# A helical minibinder on the strands and loops of a DUF1636 protein

The binder covered a patch of strands and neighbouring loops on a DUF1636 family protein from Roseobacteraceae. This surface mixed hydrophobic side chains, a few arginines and exposed backbone, much of it near the target's C-terminus. The binder met it with three helices and a loop.

Target sequence: MVTNLSEQTILICSRCCGASEARHLKAALTGHVPSGTKFRAVDCLAGCDFPPVIGLQGAGKASYLFGAISTPQEIAGFAEFSLQYADSKTGWTSSTERPVALQDKTLARLPALFIGR

Starting binder: GPEEEEERYIDLILKYWREQRKEKGDDYSPLSRKQARALYELFKSQMRLRGRELSEEEVREFVIRQFRIYVRLAKIFLQ

Structure prediction before any mutation:
């Protein structure tokens, strides 16, 4: 655990599941994710086939989307993953390291954002 | 063989990602071969869950969708 963690953001798609569901997901995750984690409700994450859609991104790290995250086990699995992600320099994890509740729920696993100079 | 088919799909993922970068601009990251292999594993998993066979057209559409998500995440990140 470093004292100055890189900023990470949990993205919740409100378009596919509605604002009420997005608020419930945020509430269920609050207090169970790393200190300093930001939440953003967004209109579209291009994953509408499998609502609710939750994303995770951080500077210099791989980005993830997961779909159909609704049960307490799935929400707890995502919270556990967010702790793993905070500790990872690259954000890349093997599938065996990720919580089992997220197995088969990954919609996207994408490289770190490149900000060219 | 199956190993040659895997490498062919990884080559296609790299090719289609490069094409998307050309269209959308060089500011978006290229893929390493390791990253493309990870996308191939995701592609296989999604096709199996949907009951679809692997094909060049399916992997092309998959890469387009992944890149669209990447662009969206980049815009959100920069806000």
């Amino acid at each position: 655990m470093v004292t100055n963690l890189s900023e990470q953001t949990i993205l919740i798609c409100s378009r596919c599941c509605g604002a009420s569901e997005a608020r419930h997901l945020k509430a269920a995750l609050t207090g169970h994710v790393p200190s300093g984690t930001k939440f953003r409700a967004v209109d579209c994450l291009a994953g509408c086939d499998f609502p609710p859609v939750i994303g995770l991104q951080g500077a210099g790290k791989a980005s993830y989307l997961f779909g159909a995250i609704s049960t307490p086990q799935e929400i707890a699995g995502f919270a556990e993953f967010s702790l793993q992600y905070a500790d990872s320099k690259t954000g890349w994890t093997s599938s065996t390291e990720r919580p089992v509740a997220l197995q088969d729920k990954t919609l996207a696993r994408l490289p770190a954002l490149f900000i060219g100079r | 063989g199956p190993e040659e088919e895997e490498e062919r799909y990884i080559d296609l993922i790299l090719k289609y990602w490069r094409e998307q970068r050309k269209e959308k601009g060089d500011d978006y990251s290229p893929l390493s071969r390791k990253q493309a292999r990870a996308l191939y594993e995701l592609f296989k998993s999604q096709m199996r869950l949907r009951g679809r066979e692997l094909s060049e057209e399916e992997v092309r559409e998959f890469v387009i969708r992944q890149f669209r998500i990447y662009v969206r995440l980049a815009k959100i990140f920069l806000q």

All structures were computed, and every effect on binding reflects a prediction model's assessment of the interface, not a measurement. Each design below added substitutions to the best design so far and was compared with it.

## The target's strands and the helices facing them

The first design combined L31→Y and I76→E. Binder L31, in the loop, had rested on target P111, while I76, in helix 3, had packed against target L11 and V42. Predicted binding was reduced. E76 kept that packing and added a salt bridge to target R40, but Y31 lost steady contact. The ion pair may not have repaid that loss, or the cost of placing a charge beside hydrophobic residues.

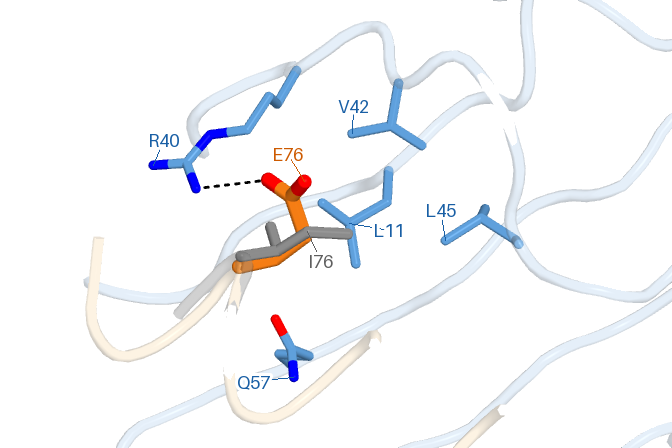
I76→E near target L11, R40 and V42, with the old side chain gray, the new one orange and target residues blue. The close-ups each come from a single predicted structure, whose polar contacts are dashed; the text goes by what most predictions agree on, which may be fewer bonds.

Next came A38→M and L42→V in helix 2, with Y70→A in helix 3. A38 had grazed target W92 and R109, and L42 had lain on target T106 and A108. Y70 had covered target L110, P111 and L113 and hydrogen-bonded to the A112 backbone. The result was a predicted loss. M38 and V42 both packed against the target, but A70 reached only L110, and binder W17 and L31 left P111. Removing the ring probably undermined that cluster.

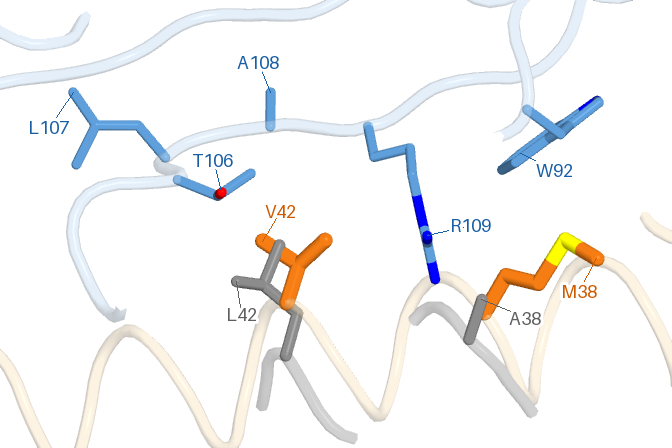
L42→V and A38→M beside target W92, T106, A108 and R109.

L39→Y replaced a leucine that only brushed target R109, while R72→T replaced an arginine bonded to the target's C44 backbone. This design underperformed in silico. Y39 packed on R109 and bonded to its backbone, but T72 seemed too short to engage C44, and binder Y70 slipped off target P111.

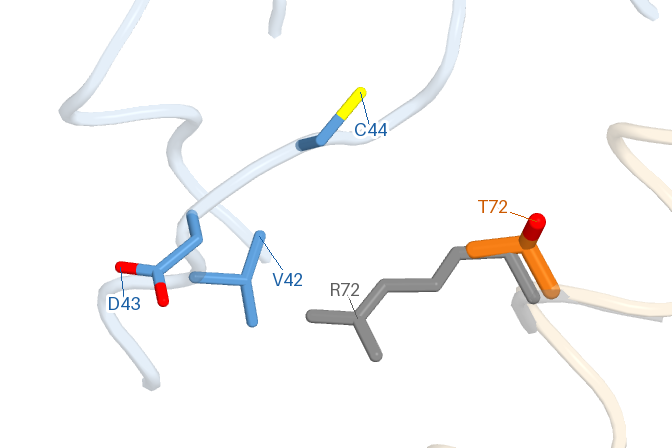
R72→T beside target V42, D43 and C44.

Q46→D and F77→L altered a glutamine bonded to the target's L107 backbone and a ring lying on target Q57, A59 and L113. Predicted binding was essentially unchanged, and the starting binder stayed in place. D46 had no steady contact and L77 kept only L113, suggesting that neither original side chain was essential at this stage.

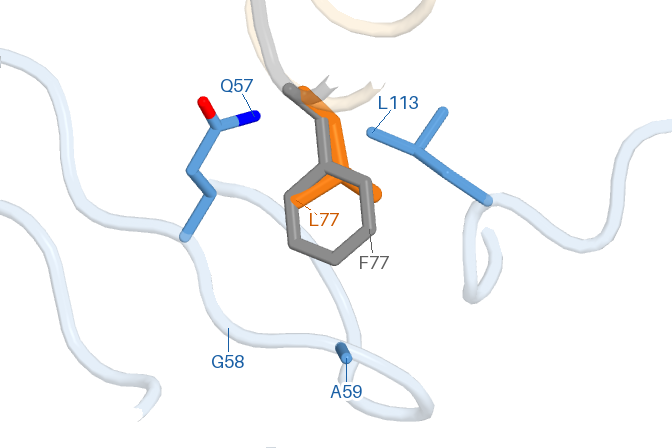
F77→L among target Q57, A59 and L113.

The same ring was exchanged in F77→N, alongside W17→L in helix 1, where the tryptophan had touched target L110 and P111. A large predicted loss followed, with no reliable bound arrangement. Since position 77 had tolerated leucine, losing the bulky tryptophan was a plausible cause, though unproven.

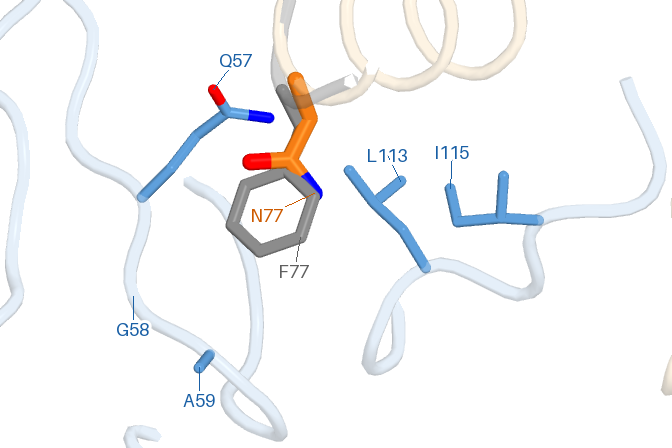
F77→N near target Q57, G58, A59 and L113.

W17→L returned with D27→Q, L73→Y and F77→Y. Beyond the W17 and F77 contacts just described, D27 had skimmed target F114 to G116, and the L73 backbone had bonded to target Q57. These substitutions were expected to hurt badly, and again the binder could not be placed with confidence. The shared W17→L strengthened the suspicion about the tryptophan without isolating it.

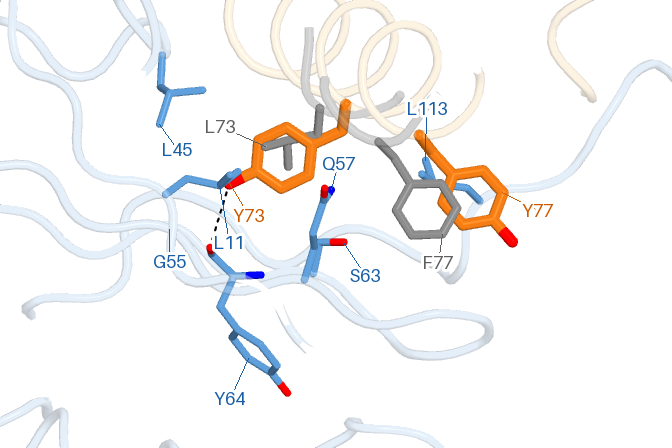
L73→Y and F77→Y near target Q57, S63, Y64 and L113.

## Around target W92, R109 and P111

S29→A, L39→Q and R52→K were tried together. S29 had sat against target P111, L39 had grazed target R109, and R52 had no lasting partner. Predicted binding improved, making this the best design so far. The new residues touched the target lightly or not at all, although binder R50 now packed on target F50. The contacts offered little explanation for the gain.

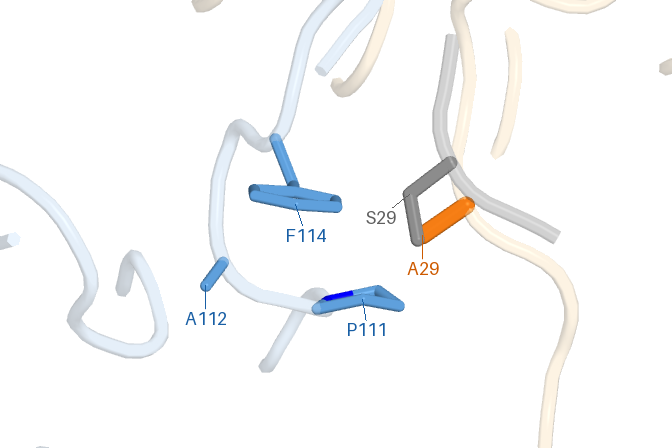
S29→A beside target P111, A112 and F114.

The next design carried Q35→G, Q66→M and Y70→K. Q35 had leaned on target W92, Q66 had bonded to the target's L107 backbone and touched A108, and Y70 had spanned target L110 to L113. It registered a predicted loss. G35 lost contact, M66 kept only A108, and K70 kept only L110. Methionine cannot reproduce an amide's hydrogen bonding, and lysine offers no flat face, so several losses could have contributed.

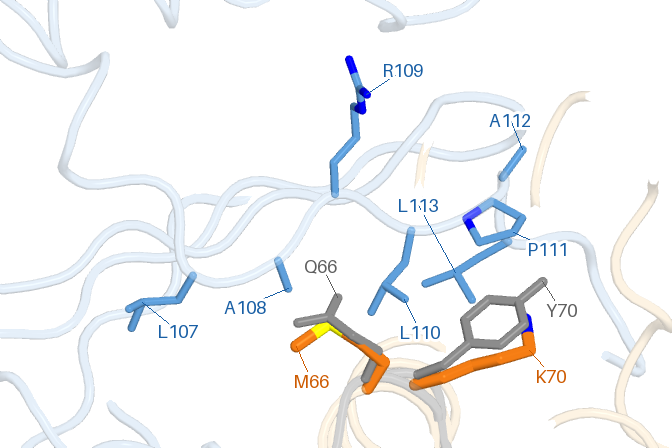
Y70→K and Q66→M along target L107 to L113.

In helix 2, A38→E and S45→A changed an alanine now resting on target W92 and a serine just reaching target D104. The pair outperformed in silico and was carried forward. A45 made no steady contact, but E38 packed against W92, hydrogen-bonded to it, and bonded through its own backbone to target R109. Binder Q39 also gained bonds to the R109 side chain and backbone. Glutamate plausibly suited this spot because its carboxylate can accept a bond from tryptophan's ring NH.

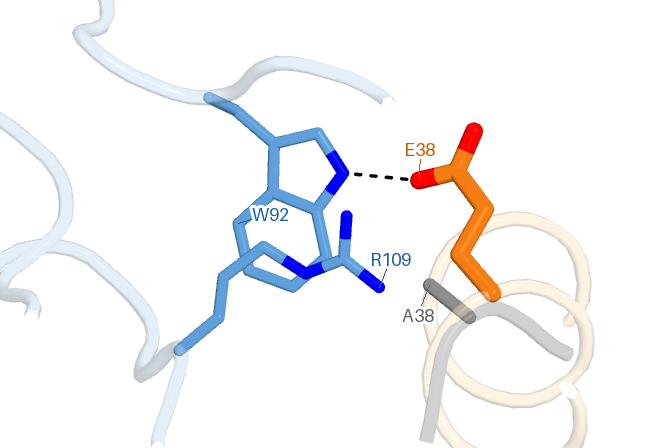
A38→E beside target W92 and R109.

P30→R, L49→F, I76→V and L78→Y followed. P30 had grazed target P111, L49 had no steady partner, I76 had packed on target L11 and V42, and L78 had touched target I115. The combination was expected to hurt. R30 and F49 found no partner, V76 kept the old contacts, and Y78 packed on target L113 and bonded to the F114 backbone. However, binder E38 lost its bond to W92 and Q39 its bonds to R109, which may have outweighed that addition.

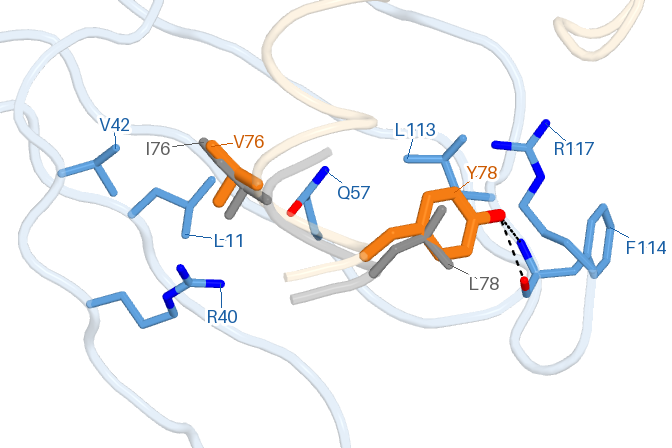
I76→V and L78→Y near target L11, V42, L113 and F114.

Another design joined A29→M, Q35→I, Y70→M and F77→V. A29 had touched target P111 and Q35 target W92, while Y70 had covered target L110 to L113 and F77 target Q57 to A59. Predicted binding fell sharply. M29 barely reached the target, I35 shifted to P111, M70 retained only L110, and V77 only Q57. Binder W17 and L31 also left P111, suggesting that hydrophobicity alone could not preserve the fit there.

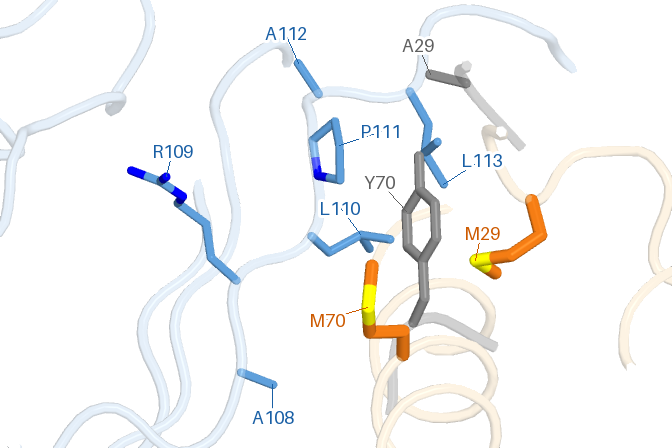
Y70→M and A29→M around target L110, P111 and L113.

## The target backbone from T106 to F114

Q46→R came with A74→E and Q79→H. Q46 had bonded to the backbone of target T106 and L107, A74 had touched target L113, and Q79 had brushed target R40. The design underperformed in silico. R46 kept the L107 bond and reached target F50, while E74 and H79 kept their predecessors' contacts. Hydrogen bonds from binder E38, Q39 and Y70 disappeared, perhaps reflecting a shift along the target's backbone.

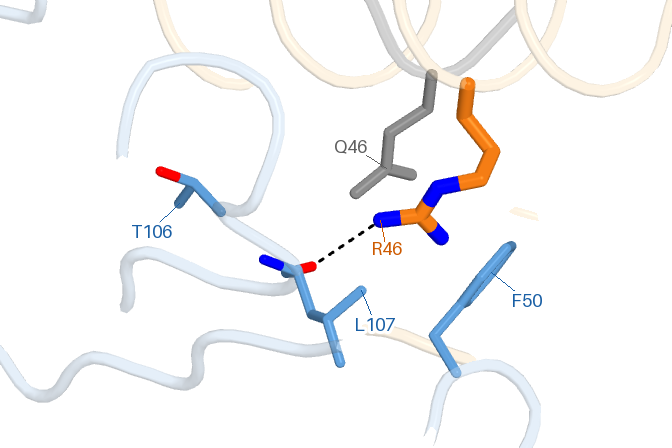
Q46→R beside target F50, T106 and L107.

L31→F, Q46→E, Y70→F and L78→I changed residues that had engaged, respectively, target P111, the T106 and L107 backbone, L110 to L113, and I115. The predicted loss was large. F31, E46 and I78 had no steady contacts. F70 still packed on L110 and L113 but lost P111 and the backbone bonds. That hinted at a role for tyrosine's hydroxyl, although the accompanying changes obscured its share.

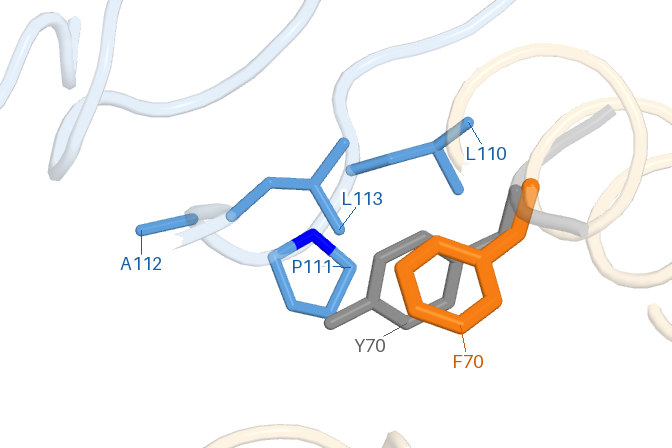
Y70→F against target L110, P111, A112 and L113.

Q39→D and Q46→F removed amides bonded to target R109 and to the target's T106 and L107 backbone. Predicted binding declined. D39 and binder E38 both formed salt bridges with R109, and F46 packed on target F50, but the backbone bonds from positions 39 and 46 vanished. Charge pairing and ring packing were apparently poor replacements.

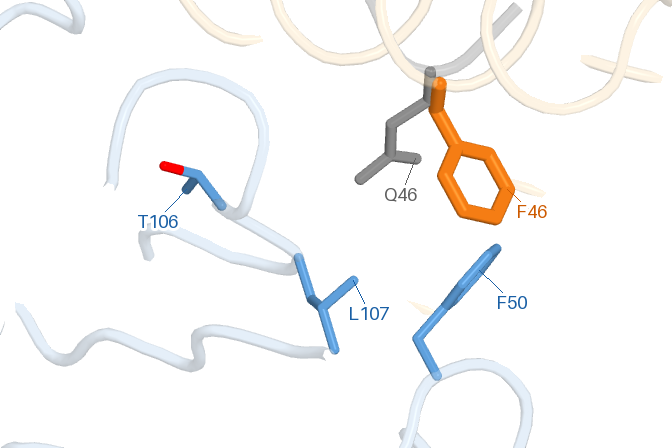
Q46→F near target F50, T106 and L107.

## Helix 3 and the binder's loop

D27→I, R65→F, R72→K and F77→Q were introduced together. D27 had grazed target F114, R65 had no steady contact, R72 had bonded to the target's C44 backbone, and F77 had covered target Q57 to A59. They brought a predicted gain and defined the new best design so far. I27 paired backbone to backbone with F114, F65 packed on target A46, K72 lay against target L45, and Q77 bonded to the target's G58 backbone. Binder Q66 also gained a bond to the R109 backbone. The benefit may have been spread across these contacts, since no substitution was tested alone.

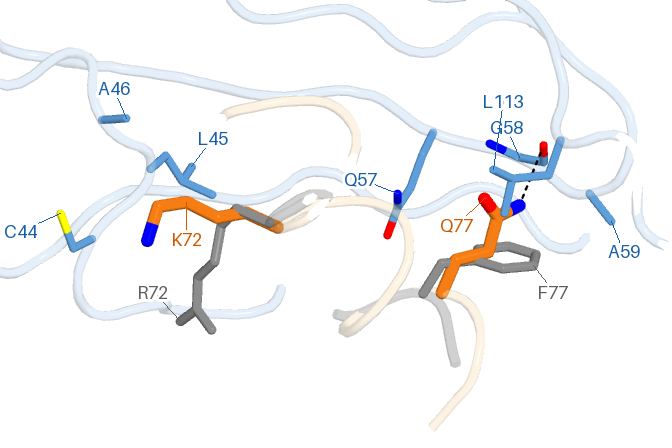
F77→Q and R72→K near target L45, Q57, G58 and A59.

L31→Y, L42→N and L73→S replaced leucines that had packed on target P111, packed on target T106, and made a backbone bond to target Q57, respectively. Predicted binding was greatly reduced. Y31 held P111 this time and S73 bonded to target Q57 and S63, but N42 barely made contact, and binder E38 and Q39 stopped packing on W92. Smaller polar side chains probably filled the interface less well.

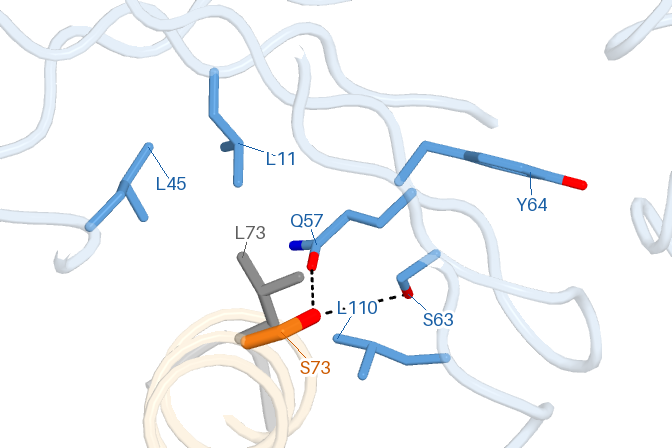
L73→S among target Q57, S63, Y64 and L110.

D26→N, A29→V, P30→L and L31→H all fell in the loop. D26 had skimmed target F114, P30 had packed on it, L31 had touched target P111, and A29 had touched both. The set was expected to hurt severely. Of the new residues, only V29 held a contact, with P111, and binder I27 lost its backbone pairing with F114. The loop's shape likely depended on the residues removed, perhaps including the rigid proline.

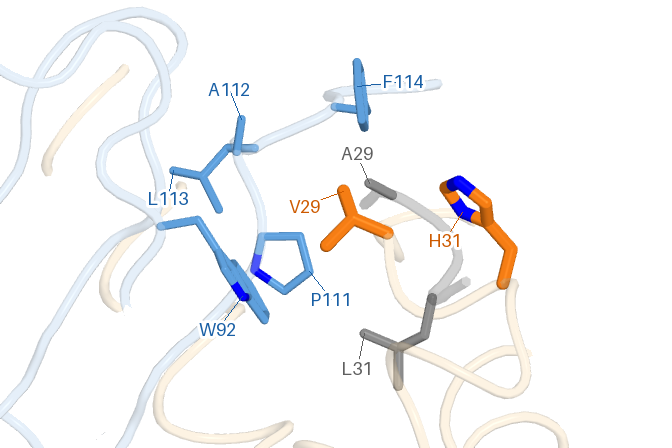
A29→V and L31→H near target P111 and F114.

Q39→I and Y70→H changed a glutamine that had packed on target W92 and bonded to R109, and a tyrosine that had covered target L110, P111 and L113. This design underperformed badly in silico. I39 kept only W92 and H70 only L110. Both positions lost their hydrogen bonds, presumably because isoleucine has no polar group and histidine lacks tyrosine's reach.

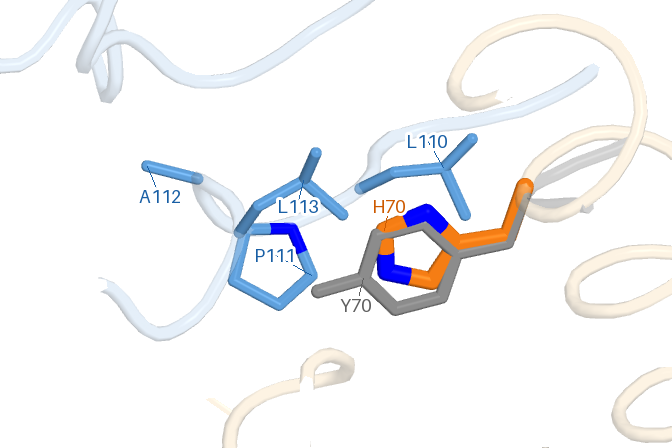
Y70→H beside target L110, P111 and L113.

D26→P and F65→L altered an aspartate grazing target F114 and a ring packed on target A46. Predicted binding held about level, so neither was kept. P26 remained peripheral and binder L65 barely reached A46, suggesting that the ring's contact was dispensable.

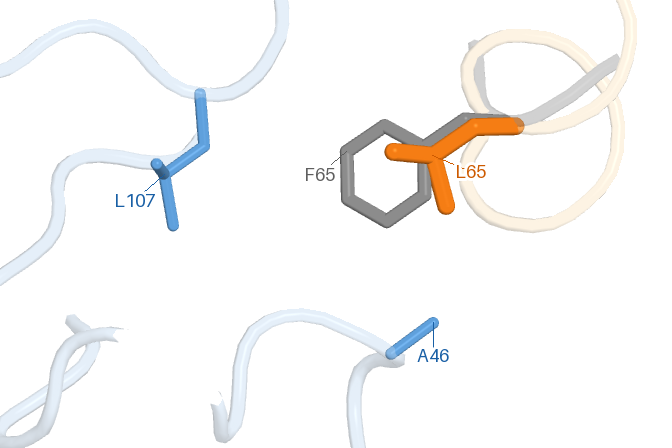
F65→L near target A46 and L107.

## The interface as a whole

The best design overall carried D27→I, S29→A, A38→E, L39→Q, S45→A, R52→K, R65→F, R72→K and F77→Q. Its interface was modelled with confidence, and its predicted binding was far better than the starting binder's.

Final binder: GPEEEEERYIDLILKYWREQRKEKGDIYAPLSRKQAREQYELFKAQMRLRGKELSEEEVREFVIFQFRIYVKLAKIQLQ

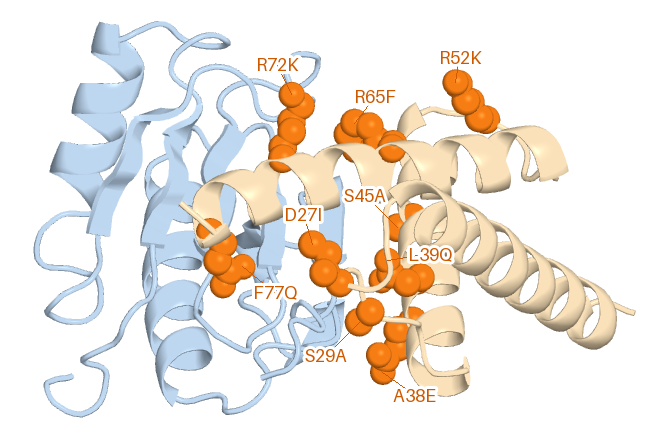
The final complex, with the target pale blue, the binder pale orange and side chains that differ from the start shown as orange spheres.

Because substitutions always came in groups, the lessons for single positions remained inferences. The predictions favored close packing over target L110 to F114, with tyrosine at binder position 70, tryptophan at 17, and a loop retaining A29, P30 and L31 and pairing its backbone with F114. Every design that replaced Y70, W17 or L31 fared worse.

Around target W92 and T106 to R109, the predictions favored hydrogen-bonding side chains: glutamate at binder position 38 and glutamines at 39 and 66. Glutamine also suited 46, though aspartate was tolerated early on. Binder L42, L73 and I76 appeared best left hydrophobic and at their original size, and I69, never varied, packed on target A46, L65, A108 and L110. Positions 26, 65 and 77 allowed more freedom. The main things to avoid were disturbing the cluster around target P111 and giving up packing or backbone hydrogen bonds for a salt bridge.